The starting design was a 64-residue helical minibinder that lay with its second and third helices against the target, a SWIM zinc finger family protein from Eubacteriales.

Target sequence: MGLIEMASGNSVWRGMDYYENKKVVSWEQTGTDTYDGIVSGSGGNRYTVHIDKAHPRKSTCNCPFAEGRRVICKHMIALYFTAESKVAKDF

Starting binder sequence: MEEEVKRLVEEFRRKAREKGVSERKVNRAIQEMYEIYKEVRNGGEKAFRRFRKLFELQMKKVLN

In silico complex, binder last:
Amino acid sequence: MGLIEMASGNSVWRGMDYYENKKVVSWEQTGTDTYDGIVSGSGGNRYTVHIDKAHPRKSTCNCPFAEGRRVICKHMIALYFTAESKVAKDF
Amino acid sequence: MEEEVKRLVEEFRRKAREKGVSERKVNRAIQEMYEIYKEVRNGGEKAFRRFRKLFELQMKKVLN
């Protein structure tokens, strides 16, 4: 089960919006299935995001919604779509 | 647009019944889709097309 399937519909919806509005400031692939990135949030805040495609529950974000939880937030989805643009293009 | 959403919901419920999927799971998913639709209805054809794609993804996830 991947990131998109584990996320709520709202997180996917908002993540696509973030992707289209280029809210992912920077990103880097850090392993075969892992990416790190910086995502711009509301009010000029920036969040540090880690995603793991193979183990989505290991993904992290320091935003208020996701910090300290095992959930998939919109920032993680935005990073995923940005790093894997073919997935976003098919959506 | 509202009529098309109602048809999507009816199809989702029909398929879920055929597969024996929990009505609780289906109702929760439908409620989430209607909440998103409130933001979509004023967004035009492109926004609705993406909403439909999201609806199909959620339906596939719930129906397994």
């Amino acid at each position: 089960m991947g990131l998109i399937e584990m996320a709520s519909g709202n997180s996917v919806w908002r993540g696509m919006d973030y992707y289209e509005n280029k809210k992912v400031v920077s990103w880097e692939q850090t392993g075969t299935d892992t990416y790190d990135g910086i995502v711009s949030g509301s009010g000029g805040n920036r969040y540090t995001v880690h995603i793991d495609k193979a183990h989505p529950r290991k993904s992290t974000c320091n935003c208020p919604f996701a910090e300290g939880r095992r959930v998939i937030c919109k920032h993680m989805i935005a990073l995923y779509f940005t790093a894997e643009s073919k997935v976003a293009k098919d959506f | 647009m509202e009529e098309e959403v109602k048809r999507l919901v009816e199809e989702f419920r029909r398929k879920a019944r055929e597969k024996g999927v929990s009505e609780r799971k289906v109702n929760r998913a439908i409620q989430e889709m209607y909440e998103i639709y409130k933001e979509v209805r004023n967004g035009g054809e492109k926004a609705f097309r993406r909403f439909r794609k999201l609806f199909e993804l959620q339906m596939k996830k719930v129906l397994n």

The binder's Ile36, Val40, Arg50, Phe51 and Leu54 gathered around target Trp13, while its Glu32, Ile36, Leu54 and Gln58 covered target Gly9. Salt bridges joined binder Glu39 to target Arg14 and binder Arg50 to target Glu20. Further along helix 3, Lys53 and Leu57 met target Phe91, and Lys53 and Lys61 hydrogen-bonded to the target's backbone. All structures and effects on binding described here were computed, and none has been tested experimentally.

## Mutant 1: Q58F

Gln58, in binder helix 3, rested against target Gly9. With Q58F, binding was expected to decrease relative to the parent sequence, meaning the best design so far, and the mutation was dropped. The mutant could not be placed reliably on the target. Glycine leaves the target's backbone exposed, and a bulky ring with no hydrogen-bonding groups may suit that surface poorly.

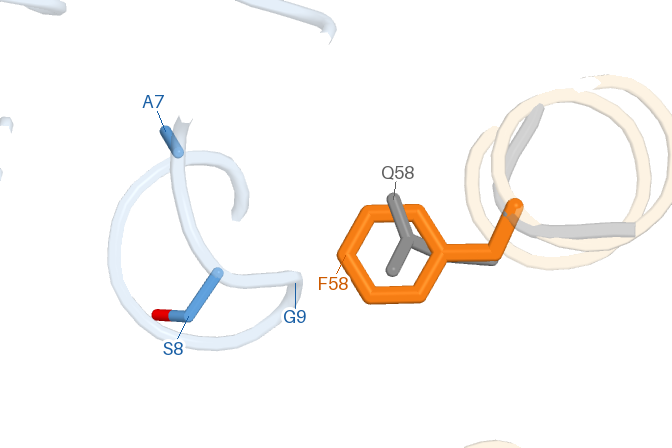
Q58F laid onto the parent's pose, with the old side chain in gray, the new one in orange, and target Ala7, Ser8 and Gly9 in blue. Only one of the repeated predictions is pictured each time, with dashes for its possible hydrogen bonds; the text goes by what most predictions agree on, which may be fewer bonds.

## Mutant 2: M33L

Met33, in binder helix 2, only grazed target Gly9. Predicted binding was essentially unaffected by M33L, and the parent sequence was retained. Leucine made no lasting contact with the target, suggesting that this exchange of hydrophobic residues lay outside the working interface.

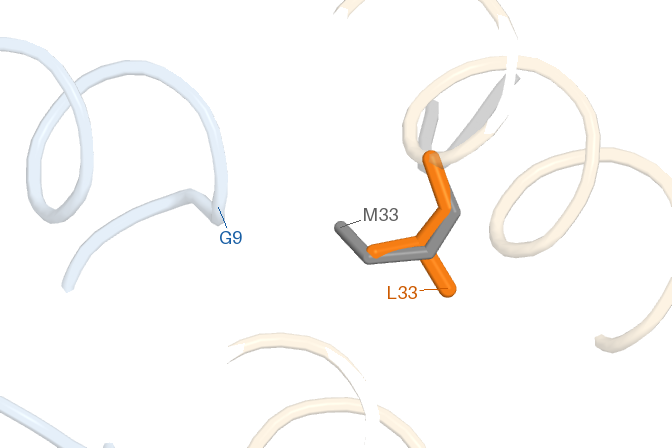
M33L beside target Gly9.

## Mutant 3: S22D/E39Q/K53R

Ser22 lay in a binder loop without a stable target contact. Binder Glu39 paired with target Arg14, and binder Lys53 hydrogen-bonded to the backbone of target Asp90 while leaning on Phe91. On this prediction, S22D/E39Q/K53R would make binding weaker, so it was set aside. No dependable pose emerged. Arginine keeps lysine's charge but may fit the site differently, although the loss could not be assigned to any one mutation.

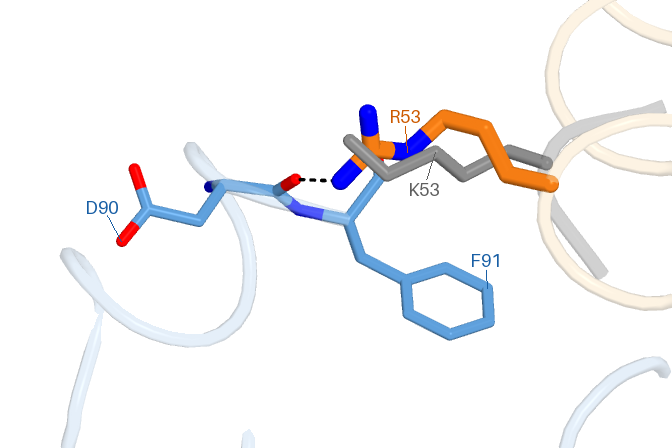
K53R with target Asp90 and Phe91.

## Mutant 4: R50N/F51D/K53Y

In binder helix 3, Arg50 and Phe51 both touched target Trp13, Arg50 also paired with target Glu20, and Lys53 held target Asp90 and Phe91. Following R50N/F51D/K53Y, modeled binding was greatly reduced, and the parent sequence stood. The mutant's position on the target was uncertain. Removing the positive partner of Glu20, putting a carboxylate beside Trp13 and losing the lysine amine could each have contributed.

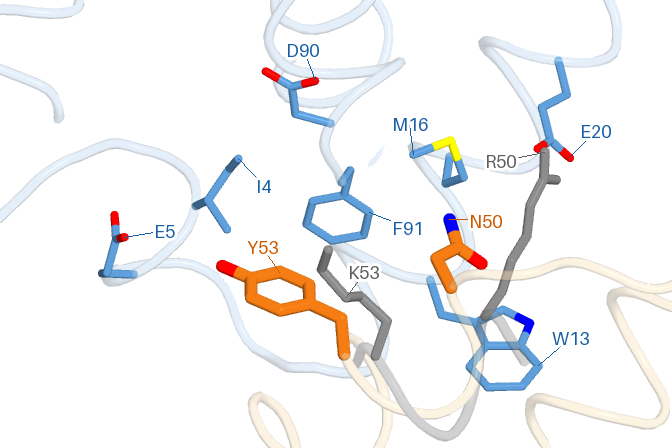
R50N and K53Y among target residues including Trp13, Glu20, Asp90 and Phe91.

## Mutant 5: V40A

Val40, in binder helix 2, sat against target Trp13. V40A was predicted to improve binding and became part of the parent sequence. Alanine still touched Trp13, while binder Arg50 lost its contact with that ring. The smaller side chain may have let the helix settle more comfortably against the large indole, though the contacts alone did not establish this.

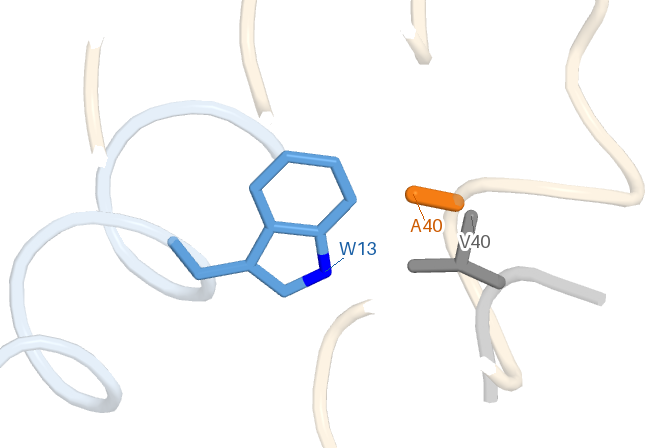
V40A against target Trp13.

## Mutant 6: E32T/E39Q/Q58T

In the new parent sequence, Glu32 and Gln58 covered target Gly9, and Glu32 hydrogen-bonded to the backbone of target Asn10. Binder Glu39 made a hydrogen bond to target Trp13 alongside its salt bridge to Arg14. With E32T/E39Q/Q58T, binding was expected to fall, and the mutations were not kept.

Gln39 preserved the bond to Trp13 but not the salt bridge, and neither threonine held onto the target. Binder Arg50 returned to Trp13, while binder Lys53 and Lys61 lost their backbone bonds to target Asp90 and Glu5, respectively. Threonine was plausibly too short to reach the surface around Gly9, but its effect was not isolated.

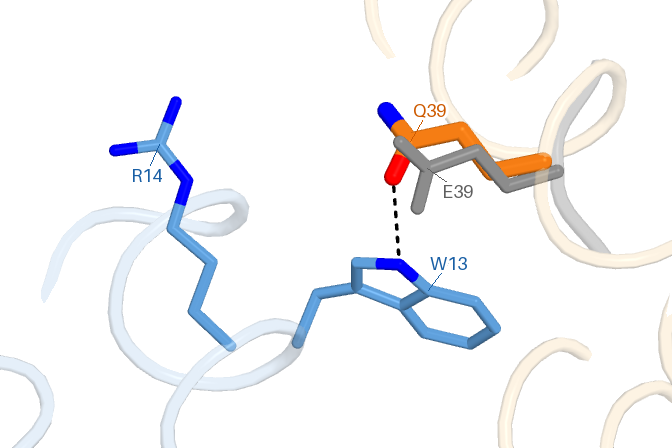
E39Q with target Trp13 and Arg14.

## Mutant 7: K6R

Lys6, in binder helix 1, had no persistent contact with the target. For K6R, computed binding was about the same, so lysine stayed. Arginine did not engage the target either, as might be expected of a charge-preserving swap away from the binding face.

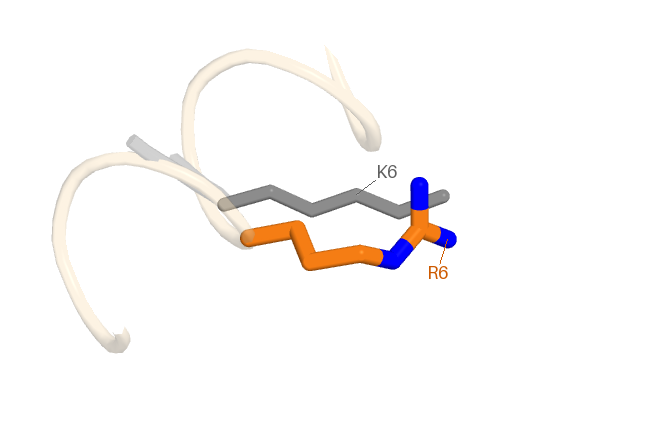
K6R on the binder, with no target residue near enough to be drawn.

## Mutant 8: E39M

Binder Glu39 bridged to target Arg14 and hydrogen-bonded to target Trp13. On this prediction, E39M would make binding little different, and the parent sequence was left alone. Methionine gave up those polar interactions and lay against Trp13 instead. Either the new packing compensated for them, or they had contributed little, as is common for salt bridges exposed to water.

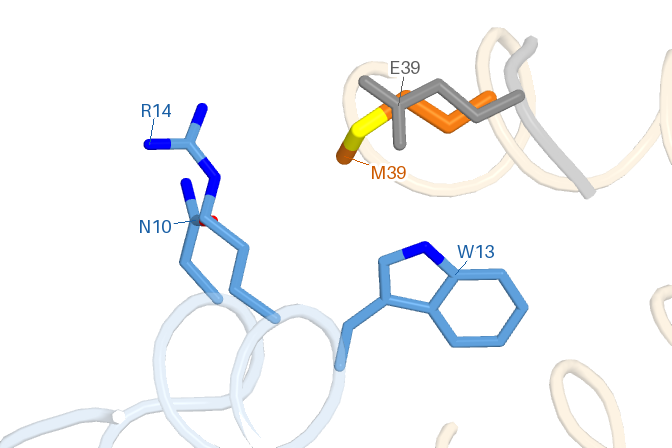
E39M with target Asn10, Trp13 and Arg14.

## Mutant 9: F51W/E56R/K60D

Binder Phe51 touched target Trp13, whereas Glu56 and Lys60, also in helix 3, had no regular target partners. Following F51W/E56R/K60D, predicted binding was enhanced, and all three mutations were carried forward.

Trp51 remained against Trp13, Arg56 and Asp60 stayed out of the interface, and binder Leu57 regained a contact with target Phe91 that the parent had lacked. A broader aromatic surface against Trp13 is an appealing explanation, but the two charge reversals could also have helped by influencing the helix itself.

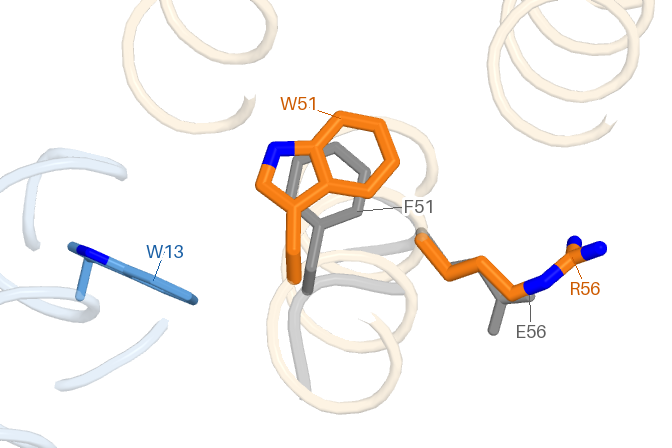
F51W and E56R, shown with target Trp13.

## Mutant 10: Q31N/L57I

Gln31, in binder helix 2, made no sustained target contact, and Leu57, in helix 3, rested on target Phe91. Q31N/L57I was predicted to improve binding greatly, and both mutations entered the parent sequence.

Asn31 remained unengaged, but Ile57 touched target Glu5 as well as Phe91. Next to it, binder Gln58 gained hydrogen bonds to the backbone of target Ala7 and Gly9. Isoleucine branches closer to the main chain than leucine, and that shape may have seated helix 3 so that Gln58 could bond there. The contacts pointed toward L57I, although it was never tried alone.

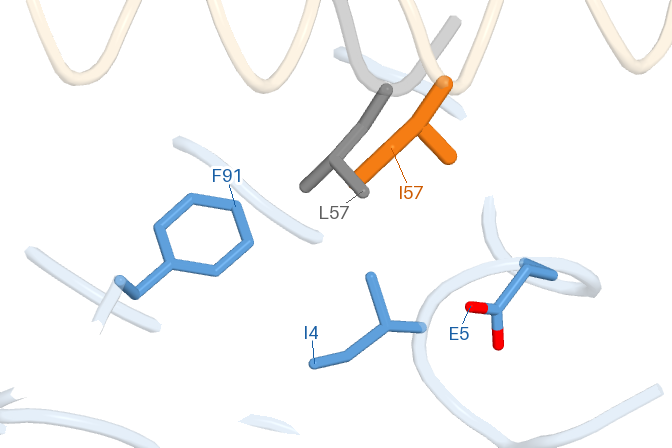
L57I with target Ile4, Glu5 and Phe91.

## Mutant 11: E39S/L54F/I57Y

Binder Glu39 engaged target Trp13 and Arg14, binder Leu54 sat among target Gly9, Val12, Trp13 and Phe91, and binder Ile57 met target Glu5 and Phe91. With E39S/L54F/I57Y, binding was expected to drop far below that of the parent sequence, and the mutant was discarded. It had no trustworthy bound arrangement. Two aromatic rings may have overfilled space suited to aliphatic side chains, though a cost from Ser39 could not be excluded.

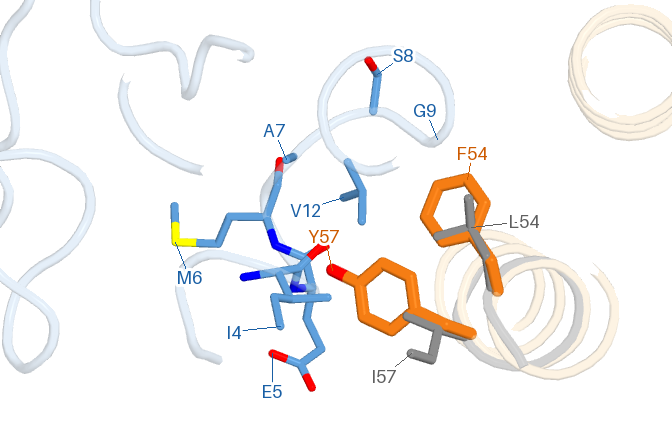
L54F and I57Y laid onto the parent's pose, with target Ile4 through Gly9 and Val12.

## Mutant 12: E32Y/E39D/K61S

Binder Glu32 lay over target Gly9 and bonded to the Asn10 backbone, while binder Glu39 reached target Trp13 and Arg14. Lys61, late in helix 3, bonded to the backbone of target Glu5 and Ala7. Modeled binding suffered badly with E32Y/E39D/K61S, and the parent sequence was kept. The pose was too uncertain for new contacts to be read. Serine probably could not span the distance that lysine did, but the bulky tyrosine and shorter aspartate may have shared the blame.

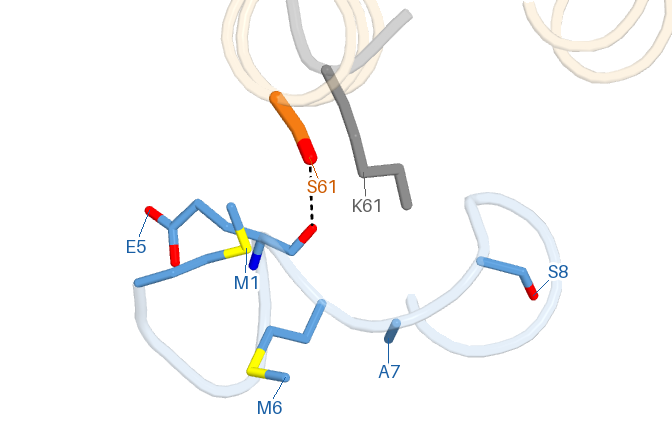
K61S with target Met1 and Glu5 through Ser8.

## Mutant 13: K53M

Binder Lys53 lay along target Phe91 and donated a hydrogen bond to the backbone of target Asp90. On this prediction, K53M would make binding much weaker, so lysine was retained.

Methionine only brushed Asp90. The disturbance also spread along the binder helix, where Ile57 lost target Glu5 and Gln58 lost its bond to target Ala7. Methionine has much of lysine's length but lacks its charged amine, so this single mutation suggested that the amine helped anchor helix 3.

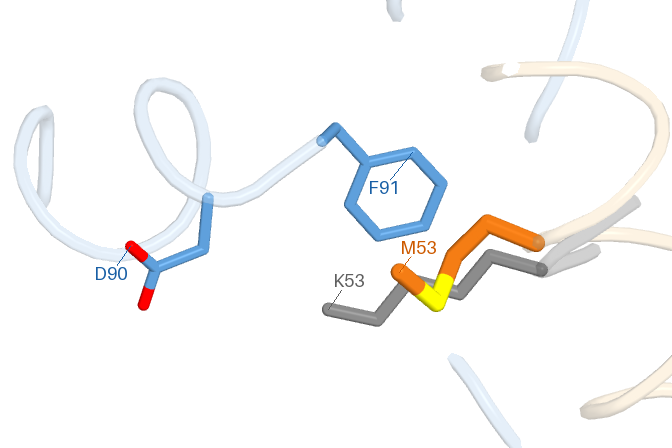
K53M with target Asp90 and Phe91.

## Mutant 14: W51V/Q58N

Binder Trp51 pressed against target Trp13, and binder Gln58 covered target Gly9 while bonding to the backbone there and at Ala7. Following W51V/Q58N, computed binding was sharply reduced, and neither mutation was adopted.

Val51 still touched Trp13, but Asn58 had no stable hold on the target. Binder Leu54 also lost target Gly9, Ile57 lost target Phe91, and Lys61 lost its bond to target Glu5. Asparagine carries the same amide as glutamine on a chain one carbon shorter, so reach likely mattered. The smaller surface of valine may have added to the loss.

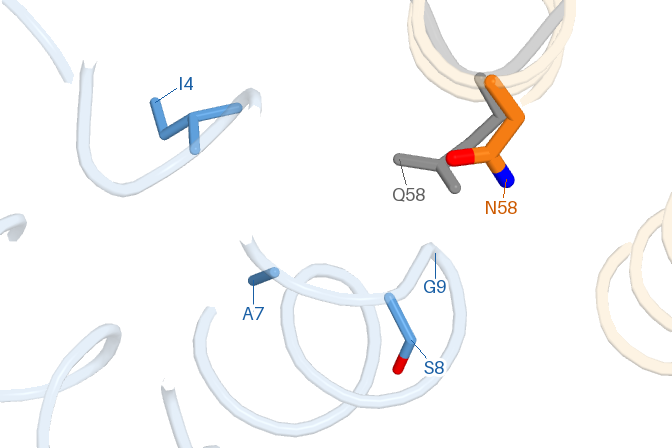
Q58N with target Ile4, Ala7, Ser8 and Gly9.

## Mutant 15: M33L

In the current parent sequence, Met33 still made only glancing contact with target Gly9. M33L was predicted to make no real difference to binding, and methionine stayed. Leucine again found no lasting partner. Binder Arg50 picked up target Trp13 and binder Leu54 lost target Phe91, shifts that apparently were minor or offset each other.

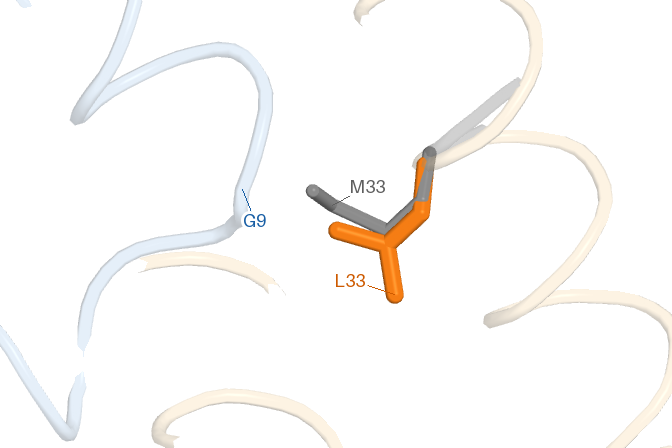
M33L near target Gly9.

## Mutant 16: A40V

Binder Ala40 touched target Trp13, and A40V restored the starting residue. With this reversion, binding was expected to decrease, so alanine was kept. Valine also touched Trp13, but binder Glu39 lost its hydrogen bond to that ring, and binder Arg50 traded target Phe91 for Trp13. Together with V40A, this suggested that extra bulk at position 40 disturbed the fit around the tryptophan.

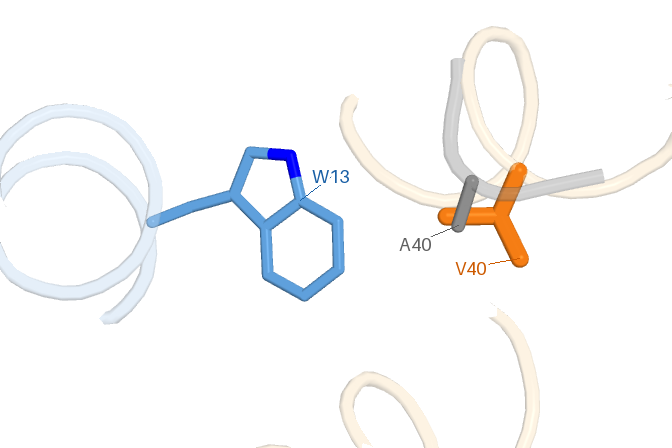
A40V against target Trp13.

## The resulting design

The best design overall was mutant 10, which carried Q31N/V40A/F51W/E56R/L57I/K60D relative to the start. It was predicted to bind far better than the starting design, and its interface was modeled with confidence.

Final binder sequence: MEEEVKRLVEEFRRKAREKGVSERKVNRAINEMYEIYKEARNGGEKAFRRWRKLFRIQMDKVLN

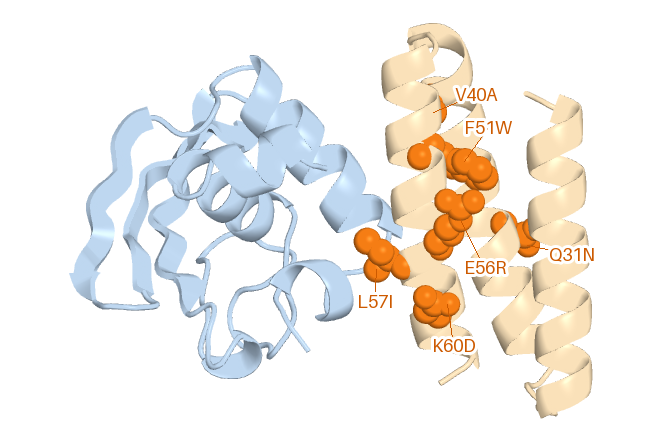
The whole final complex, with the target in pale blue, the binder in pale orange and the side chains that differ from the start as orange spheres.

## What this target wants from a binder

The predictions favored a closely fitted hydrophobic patch over target Gly9, Val12, Trp13 and Phe91. On the binder, this meant Ile36 and Leu54 at the center, a small alanine at 40, a large aromatic at 51 and isoleucine at 57. Only the alanine preference was isolated, since Trp51 and Ile57 arrived with other mutations, Leu54 was changed only in combination and Ile36 was never varied.

Around that patch, they favored long polar side chains able to reach the target's backbone: binder Lys53 to Asp90, Gln58 to Ala7 and Gly9, Lys61 to Glu5 and Ala7, and Glu32 to Asn10. Single mutations supported Lys53 and Gln58 most directly. Binder Arg50 kept its salt bridge to target Glu20, whereas the one from binder Glu39 to target Arg14 could be traded for methionine packing. Binder positions 6 and 33 tolerated conservative changes.

The predictions argued against valine at 40, methionine at 53 and phenylalanine at 58. With less certainty, because the mutations came in groups, they also argued against aromatic rings at 54 and 57, a small or acidic residue at 51, and shortening the side chains that reached the target's backbone.